Side-chain replacements in a minibinder against an Actinomycetospora Dabb family protein

The starting design was a helical minibinder of 92 residues, modeled against a Dabb family protein from Actinomycetospora.

Starting design: GEQSEEELKEFLELFDQAIEWAEKADVDEELKEKFEKYRDKIEKRGKLNDSRIFDLLALYYRLVKYLEKNGLEEELKEAKAIYDELWEKYSI

Target: MSVTHVVTFTWVEGTTPETVENIRARLQGWIDRGEGLDGLTAWHGGSDLGLAAGNAAFGVSATCVDRAAYVRYRDHPEHRAIISEHIAPHIATRSAVQFEHAS

Computed backbone of the complex, before any changes:
Amino acid sequence: MSVTHVVTFTWVEGTTPETVENIRARLQGWIDRGEGLDGLTAWHGGSDLGLAAGNAAFGVSATCVDRAAYVRYRDHPEHRAIISEHIAPHIATRSAVQFEHAS
Amino acid sequence: GEQSEEELKEFLELFDQAIEWAEKADVDEELKEKFEKYRDKIEKRGKLNDSRIFDLLALYYRLVKYLEKNGLEEELKEAKAIYDELWEKYSI
């Protein structure tokens, strides 16, 4: 059973578009290098498009072949560094889900 | 779930422990001041929100990196265990 992780964020007041673009680029760069991410089959991340009221500000979706691949993605050293150094200081709210599905 | 009074007390203790290590290790003044400032805000507010939880995660990451760089092995082991627990509970 594949595992898909979805997370959304809202940002603290004063977070600039430049900060958000830096976050997006760091995440995408990590994914594009791909070292140690065996079993990650899809990844998408970016800012909300503003198409509806009440939306979060930013979203990430990651699909893995199994729970072990998700844990490797979650605990990856670059993931920890990017989140802890560049994202966490700006988070106002976070909401997430992991669910199983067929491949 | 809802934050409990017990969880709030646990988070304040994590700040207090980090402040103690920051004083003992003579970390940069900015890091220590942030631990103190956010601890005071949480105590005054009387509850946690996501912003303060993720502030604590970020600050513990910085503390762990400082302790690694400076070879403070006993403090590092304890601080890293706290960071790992925060990461697993609140990871993205």

The binder's third helix laid Phe54, Ala58 and Tyr61 along the target surface from Ala81 to Arg94, while Asp50 and Ser51 hydrogen-bonded to the target backbone. On its fourth helix, Tyr83, Asp84 and Trp87 met target Ser84, Arg80 and their neighbors. All structures and binding outcomes here were computed, not measured. Each variant was built on and compared with the reference, the best binder up to that point.

In W87Y/A58Q, the original Trp87 had touched target Arg74, His79, Arg80 and Ile83 and hydrogen-bonded to Asp75, while Ala58 had touched target Pro89. The model suggested unchanged binding. Tyr87 kept much of the packing and bonded to the target's Arg74 backbone, and Gln58 also reached target Ser84, so gains may have offset losses.

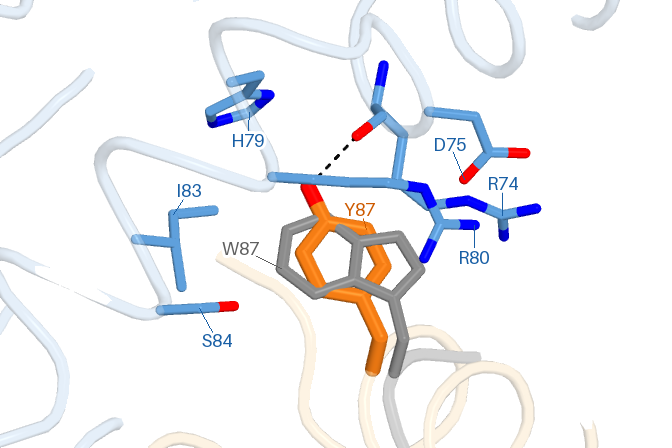
W87Y, with the old side chain gray, the new one orange, and target Arg74, Asp75, His79, Arg80, Ile83 and Ser84 blue. Only one of the repeated predictions is pictured each time, with dashes for its possible hydrogen bonds; a bond that most other predictions lack is treated as absent in the text.

L57F enlarged a leucine that grazed target Ser84. It weakened predicted binding. Phe57 only brushed target Ala88, and binder Ser51 lost its backbone bond to target Ala92, suggesting that the ring disturbed the fit without adding useful packing.

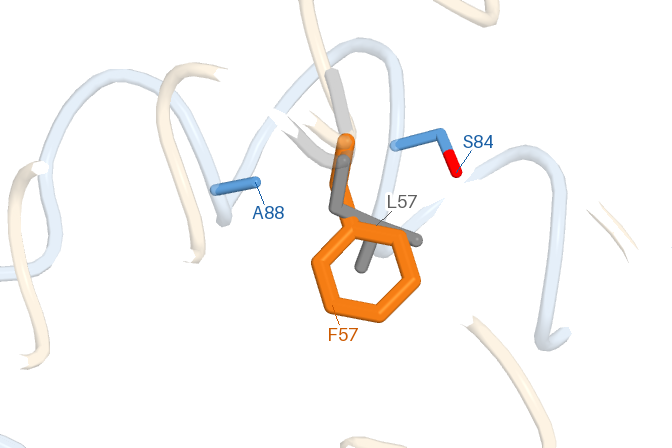
L57F beside target Ser84 and Ala88.

F54W/D55V replaced Phe54, which rested against target Ala88, Ile91 and Arg94, and Asp55, which skimmed target Ala88 and Pro89. This binder was expected to bind as strongly as the reference. Val55 made little contact and the Ser51 backbone bond was lost, but Trp54 kept the same partners, suggesting room for a larger aromatic ring.

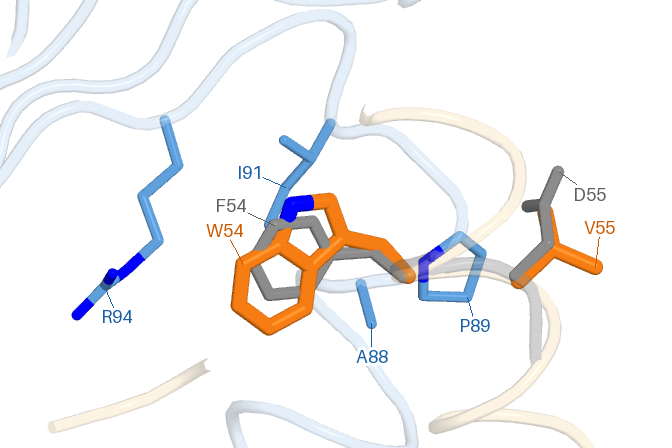
F54W/D55V with target Ala88, Pro89, Ile91 and Arg94.

L57A/I92M altered Leu57, at the fringe of target Ser84, and Ile92, which packed against target Val7 and Ile83 and bonded through its backbone to His5. Predicted affinity dropped sharply. The binder could not be placed reliably, leaving the cause unresolved.

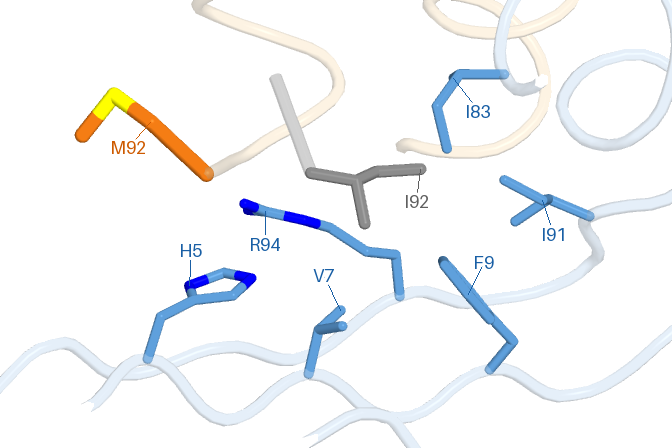
I92M, laid onto the earlier design's pose, with target His5, Val7, Phe9, Ile83, Ile91 and Arg94.

Y83I removed a tyrosine that hydrogen-bonded to target Ser84. The modeled grip loosened greatly, and no dependable pose emerged. Isoleucine's nonpolar, β-branched side chain may suit this helical position near polar target residues poorly.

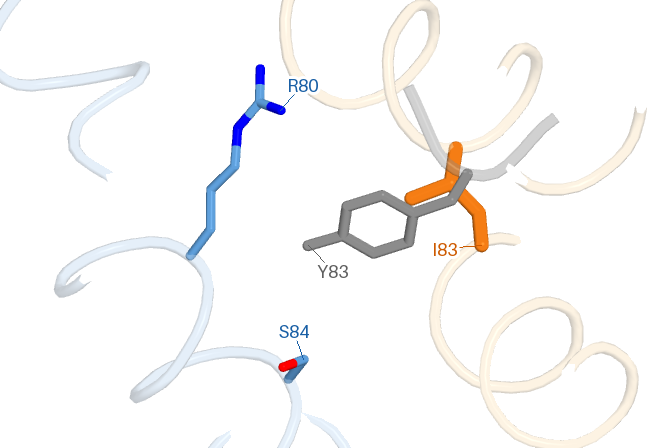
Y83I near target Arg80 and Ser84.

S4A/I92K changed Ser4, which had no stable target contact, and the terminal Ile92, which touched target His5, Val7 and Ile83. Predicted affinity rose, and this variant became the reference. Ala4 stayed off the interface and Lys92 only grazed target Arg74, but binder Tyr90 now packed against target Ile83 and Arg94 and bonded to the latter. Asp50 and Ser51 lost contacts with target residues 92–94. The rearranged tail may explain the gain, although neither replacement was tested alone.

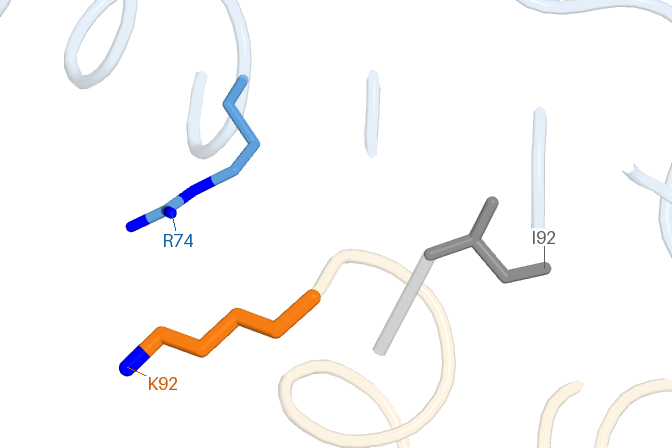
I92K near target Arg74, with the old binder laid onto the new pose.

A58I/K92Q replaced the alanine against target Pro89 and the lysine near target Arg74. The model indicated much looser binding and gave no trustworthy arrangement. A branched side chain at position 58 may have crowded the interface, but the pair did not isolate that effect.

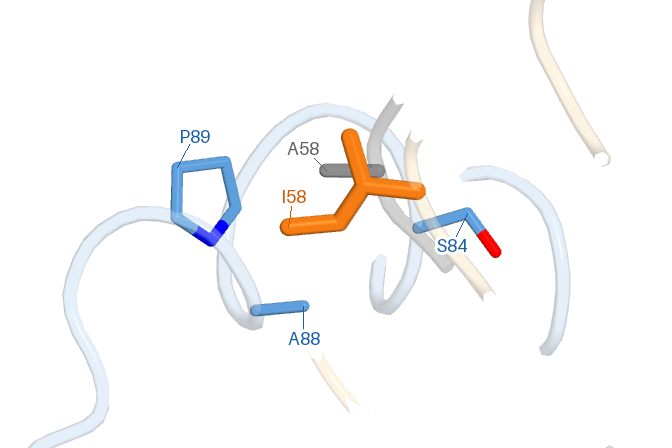
A58I with target Ser84, Ala88 and Pro89.

S91P replaced a tail serine that lay against target Arg74. It greatly weakened predicted binding. Pro91 and Lys92 made backbone bonds to target Arg94, while Tyr90 lost its hold on target Ile83 and Arg94. Proline's rigidity plausibly forced a less favorable path on the tail.

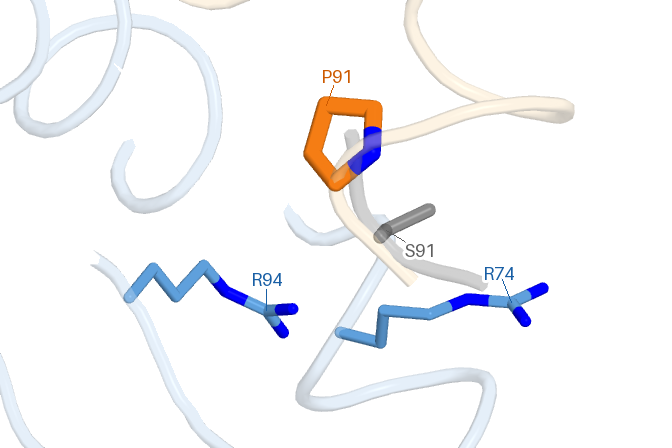
S91P with target Arg74 and Arg94.

D55M replaced an aspartate that now lacked any persistent target contact. This binder was predicted to bind more strongly and became the reference. Met55 packed against target Pro89, and Asp50 and Ser51 regained their contacts with target residues 92–94, although Tyr83 and Tyr90 gave up some of theirs. A flexible hydrophobic side chain probably covered the proline ring better than a short, charged one.

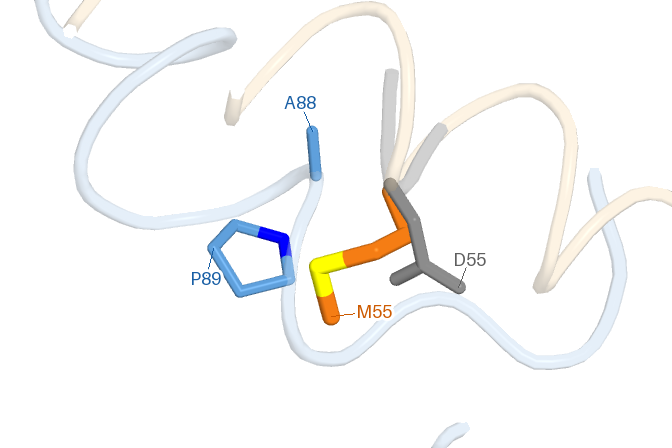
D55M beside target Ala88 and Pro89.

S51L/S91Y replaced serines whose backbones bonded to target Ala92 and Arg94, respectively. Computed affinity fell steeply. Leu51 touched target Val12 and lost the Ala92 bond. Tyr91 kept its backbone bond and packed against target Ile83 and Arg94, while Tyr90 lost its own bond to Arg94. The added bulk may have disrupted backbone pairing at either site.

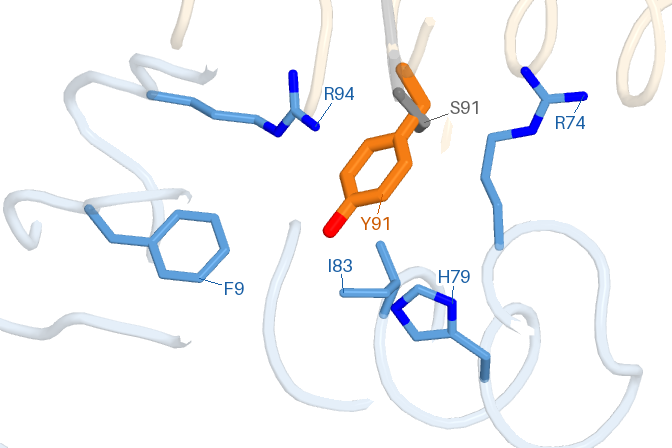
S91Y with target Phe9, Arg74, His79, Ile83 and Arg94.

L56A/K92Q changed Leu56, which had no lasting target contact, and Lys92, whose backbone bonded to target Arg94. The modeled grip tightened, making this the reference. Ala56 remained off the interface, whereas Gln92 kept the Arg94 bond, added a backbone bond to target Gln98, and packed against and bonded to target Arg74. Binder Glu88 lost both a salt bridge to Arg74 and an unfavorable approach to target Asp75. Neutral glutamine plausibly suited the arginines better than lysine, though Ala56 may have contributed. The result also pointed to Ile58 as the likelier liability in A58I/K92Q.

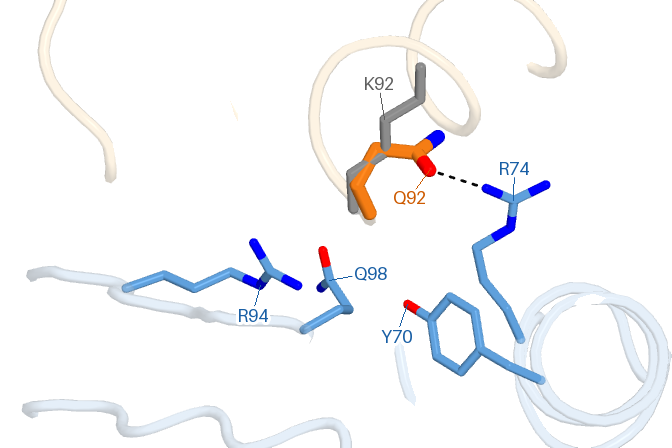
K92Q with target Tyr70, Arg74, Arg94 and Gln98.

L57E/Y83K put charges in place of Leu57, which brushed target Ile83 and Ser84, and Tyr83, which leaned on target Arg80 and bonded to Ser84. Predicted affinity fell far below the reference, with no reliable pose. Repulsion between Lys83 and target Arg80 was one possible cause, and partial burial of Glu57 another.

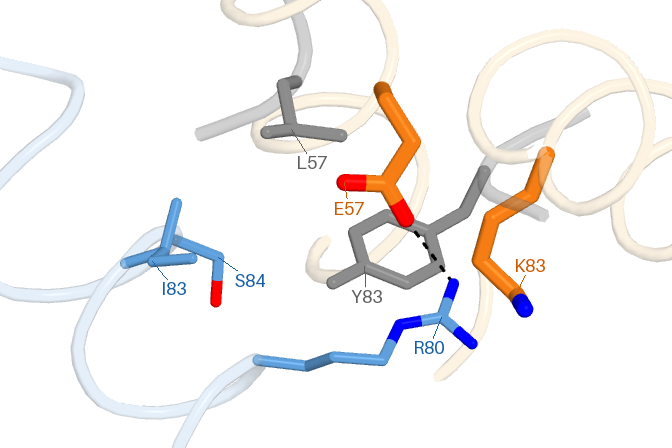
Y83K/L57E with target Arg80, Ile83 and Ser84.

A58Y/Y83Q replaced Ala58, against target Pro89, and Tyr83, against target Arg80 and Ser84. The model suggested essentially unchanged binding. Gln83 only skimmed Arg80, and Gln92 lost its bond to target Gln98. However, Tyr58 covered target Glu85 and Pro89, Tyr61 bonded to Glu85, and Leu57 packed against Ser84. These gains may have compensated, and position 58 evidently could accommodate bulk.

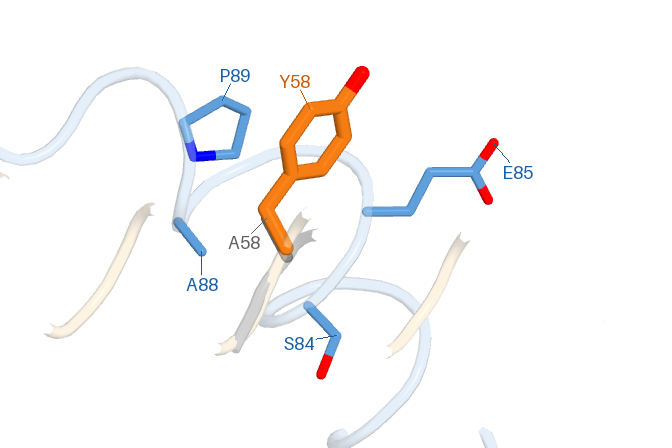
A58Y with target Ser84, Glu85, Ala88 and Pro89.

D28P altered a loop aspartate with no regular target contact. It left predicted binding as it was. Pro28 likewise stayed clear of the target, consistent with a site remote from the interface.

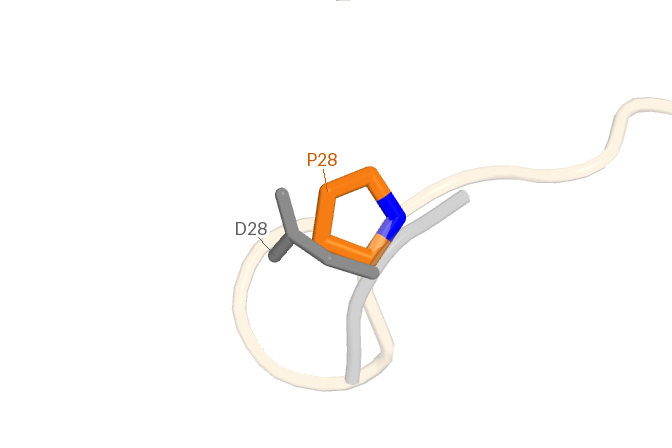
D28P, with no target residue close enough to be drawn.

A58Q/Q92R replaced Ala58, beside target Pro89, and Gln92, which engaged target Arg74, Arg94 and Gln98. This binder was expected to bind more weakly. Gln58 added contact with target Ser84, but Arg92 kept only the backbone bond to Arg94. Tyr90 regained contacts, while Asp50 lost its own and Trp87 left target Arg74. Since Gln58 had been tolerated in an earlier pair, a positive charge among the target's arginines was the likelier cause.

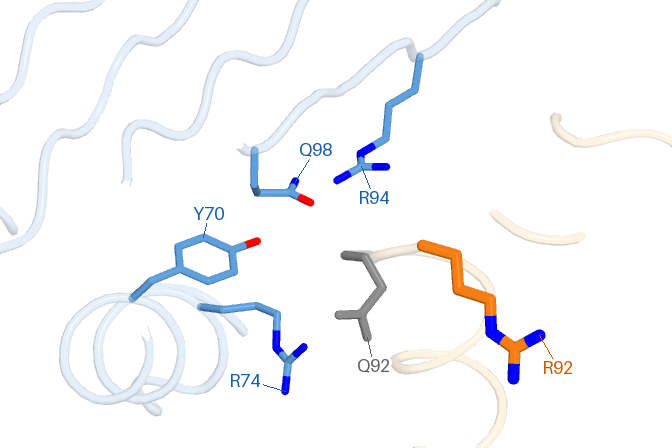
Q92R with target Tyr70, Arg74, Arg94 and Gln98.

D50W/F54Q replaced Asp50, which touched target Thr93 and bonded to the Arg94 backbone, and Phe54, which lay on target Ala88, Ile91 and Arg94. Predicted affinity dropped heavily, and the pose became uncertain. Loss of aromatic packing, added bulk at position 50, or both could account for this.

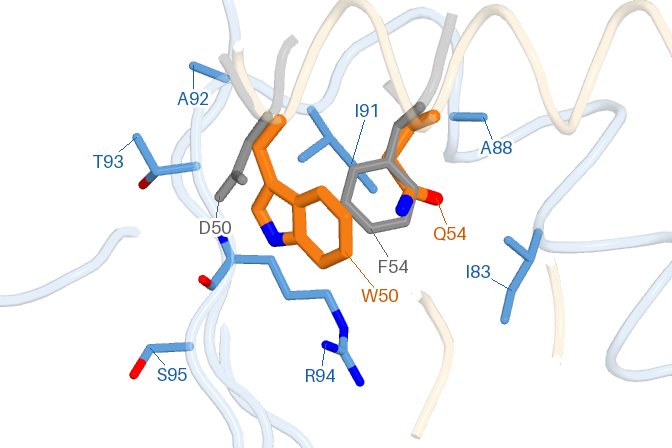
F54Q/D50W with target Ile83, Ala88, Ile91, Ala92, Thr93, Arg94 and Ser95.

F54L/Y83P replaced the same phenylalanine and the tyrosine that met target Arg80 and Ser84. The modeled grip was greatly loosened, and no convincing pose was found. Proline may have distorted the fourth helix, and leucine may have underfilled the ring's site.

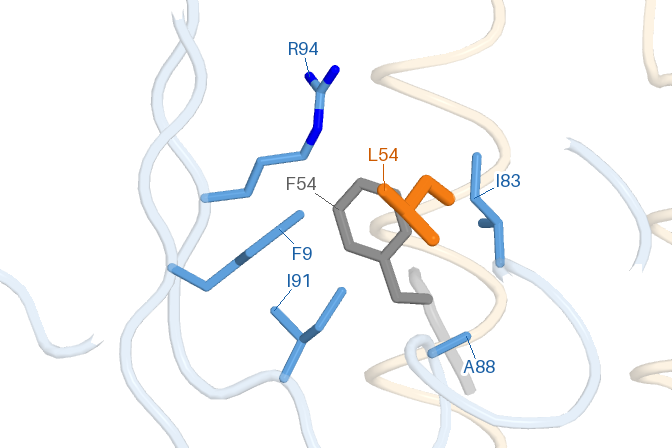
F54L with target Phe9, Ile83, Ala88, Ile91 and Arg94.

The best design overall carried S4A/D55M/L56A/I92Q. It had a confidently modeled interface and was predicted to bind far more strongly than the starting design.

Final design: GEQAEEELKEFLELFDQAIEWAEKADVDEELKEKFEKYRDKIEKRGKLNDSRIFMALALYYRLVKYLEKNGLEEELKEAKAIYDELWEKYSQ

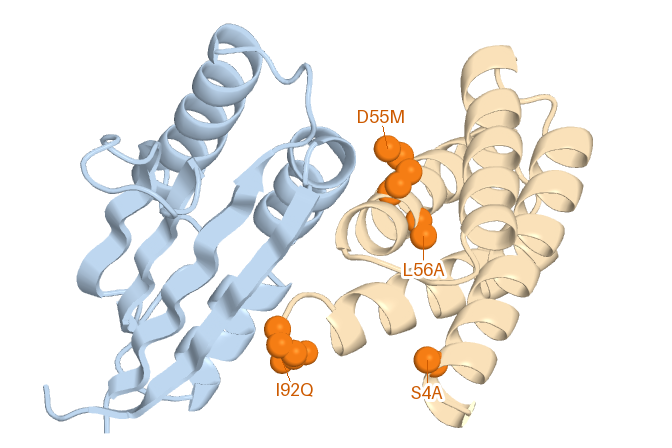
The final complex, with the target pale blue, the binder pale orange, and side chains that differ from the start as orange spheres.

For this target, the predictions favor an aromatic ring at binder position 54 over target Ala88, Ile91 and Arg94, with methionine at 55 covering Pro89. They favor a neutral, polar glutamine at 92 among target Arg74, Arg94 and Gln98. The best interface also kept Asp50 and Ser51 along the target strand, Tyr61 against the target helix, Tyr83 bonded to target Ser84, Asp84 paired with target Arg80, Trp87 against target Arg74, Arg80 and Ile83, and the Tyr90 backbone bonded to Arg94. Tyr61 and Asp84 were never varied. Alanine sufficed at position 58.

The predictions disfavor Phe57, Ile83 and Pro91 in the binder, each tested alone. Paired replacements argue more tentatively against β-branching at 58, nonaromatic residues at 54, bulk at 50, 51 or 91, proline within the fourth helix, and positive charge facing the target's arginines.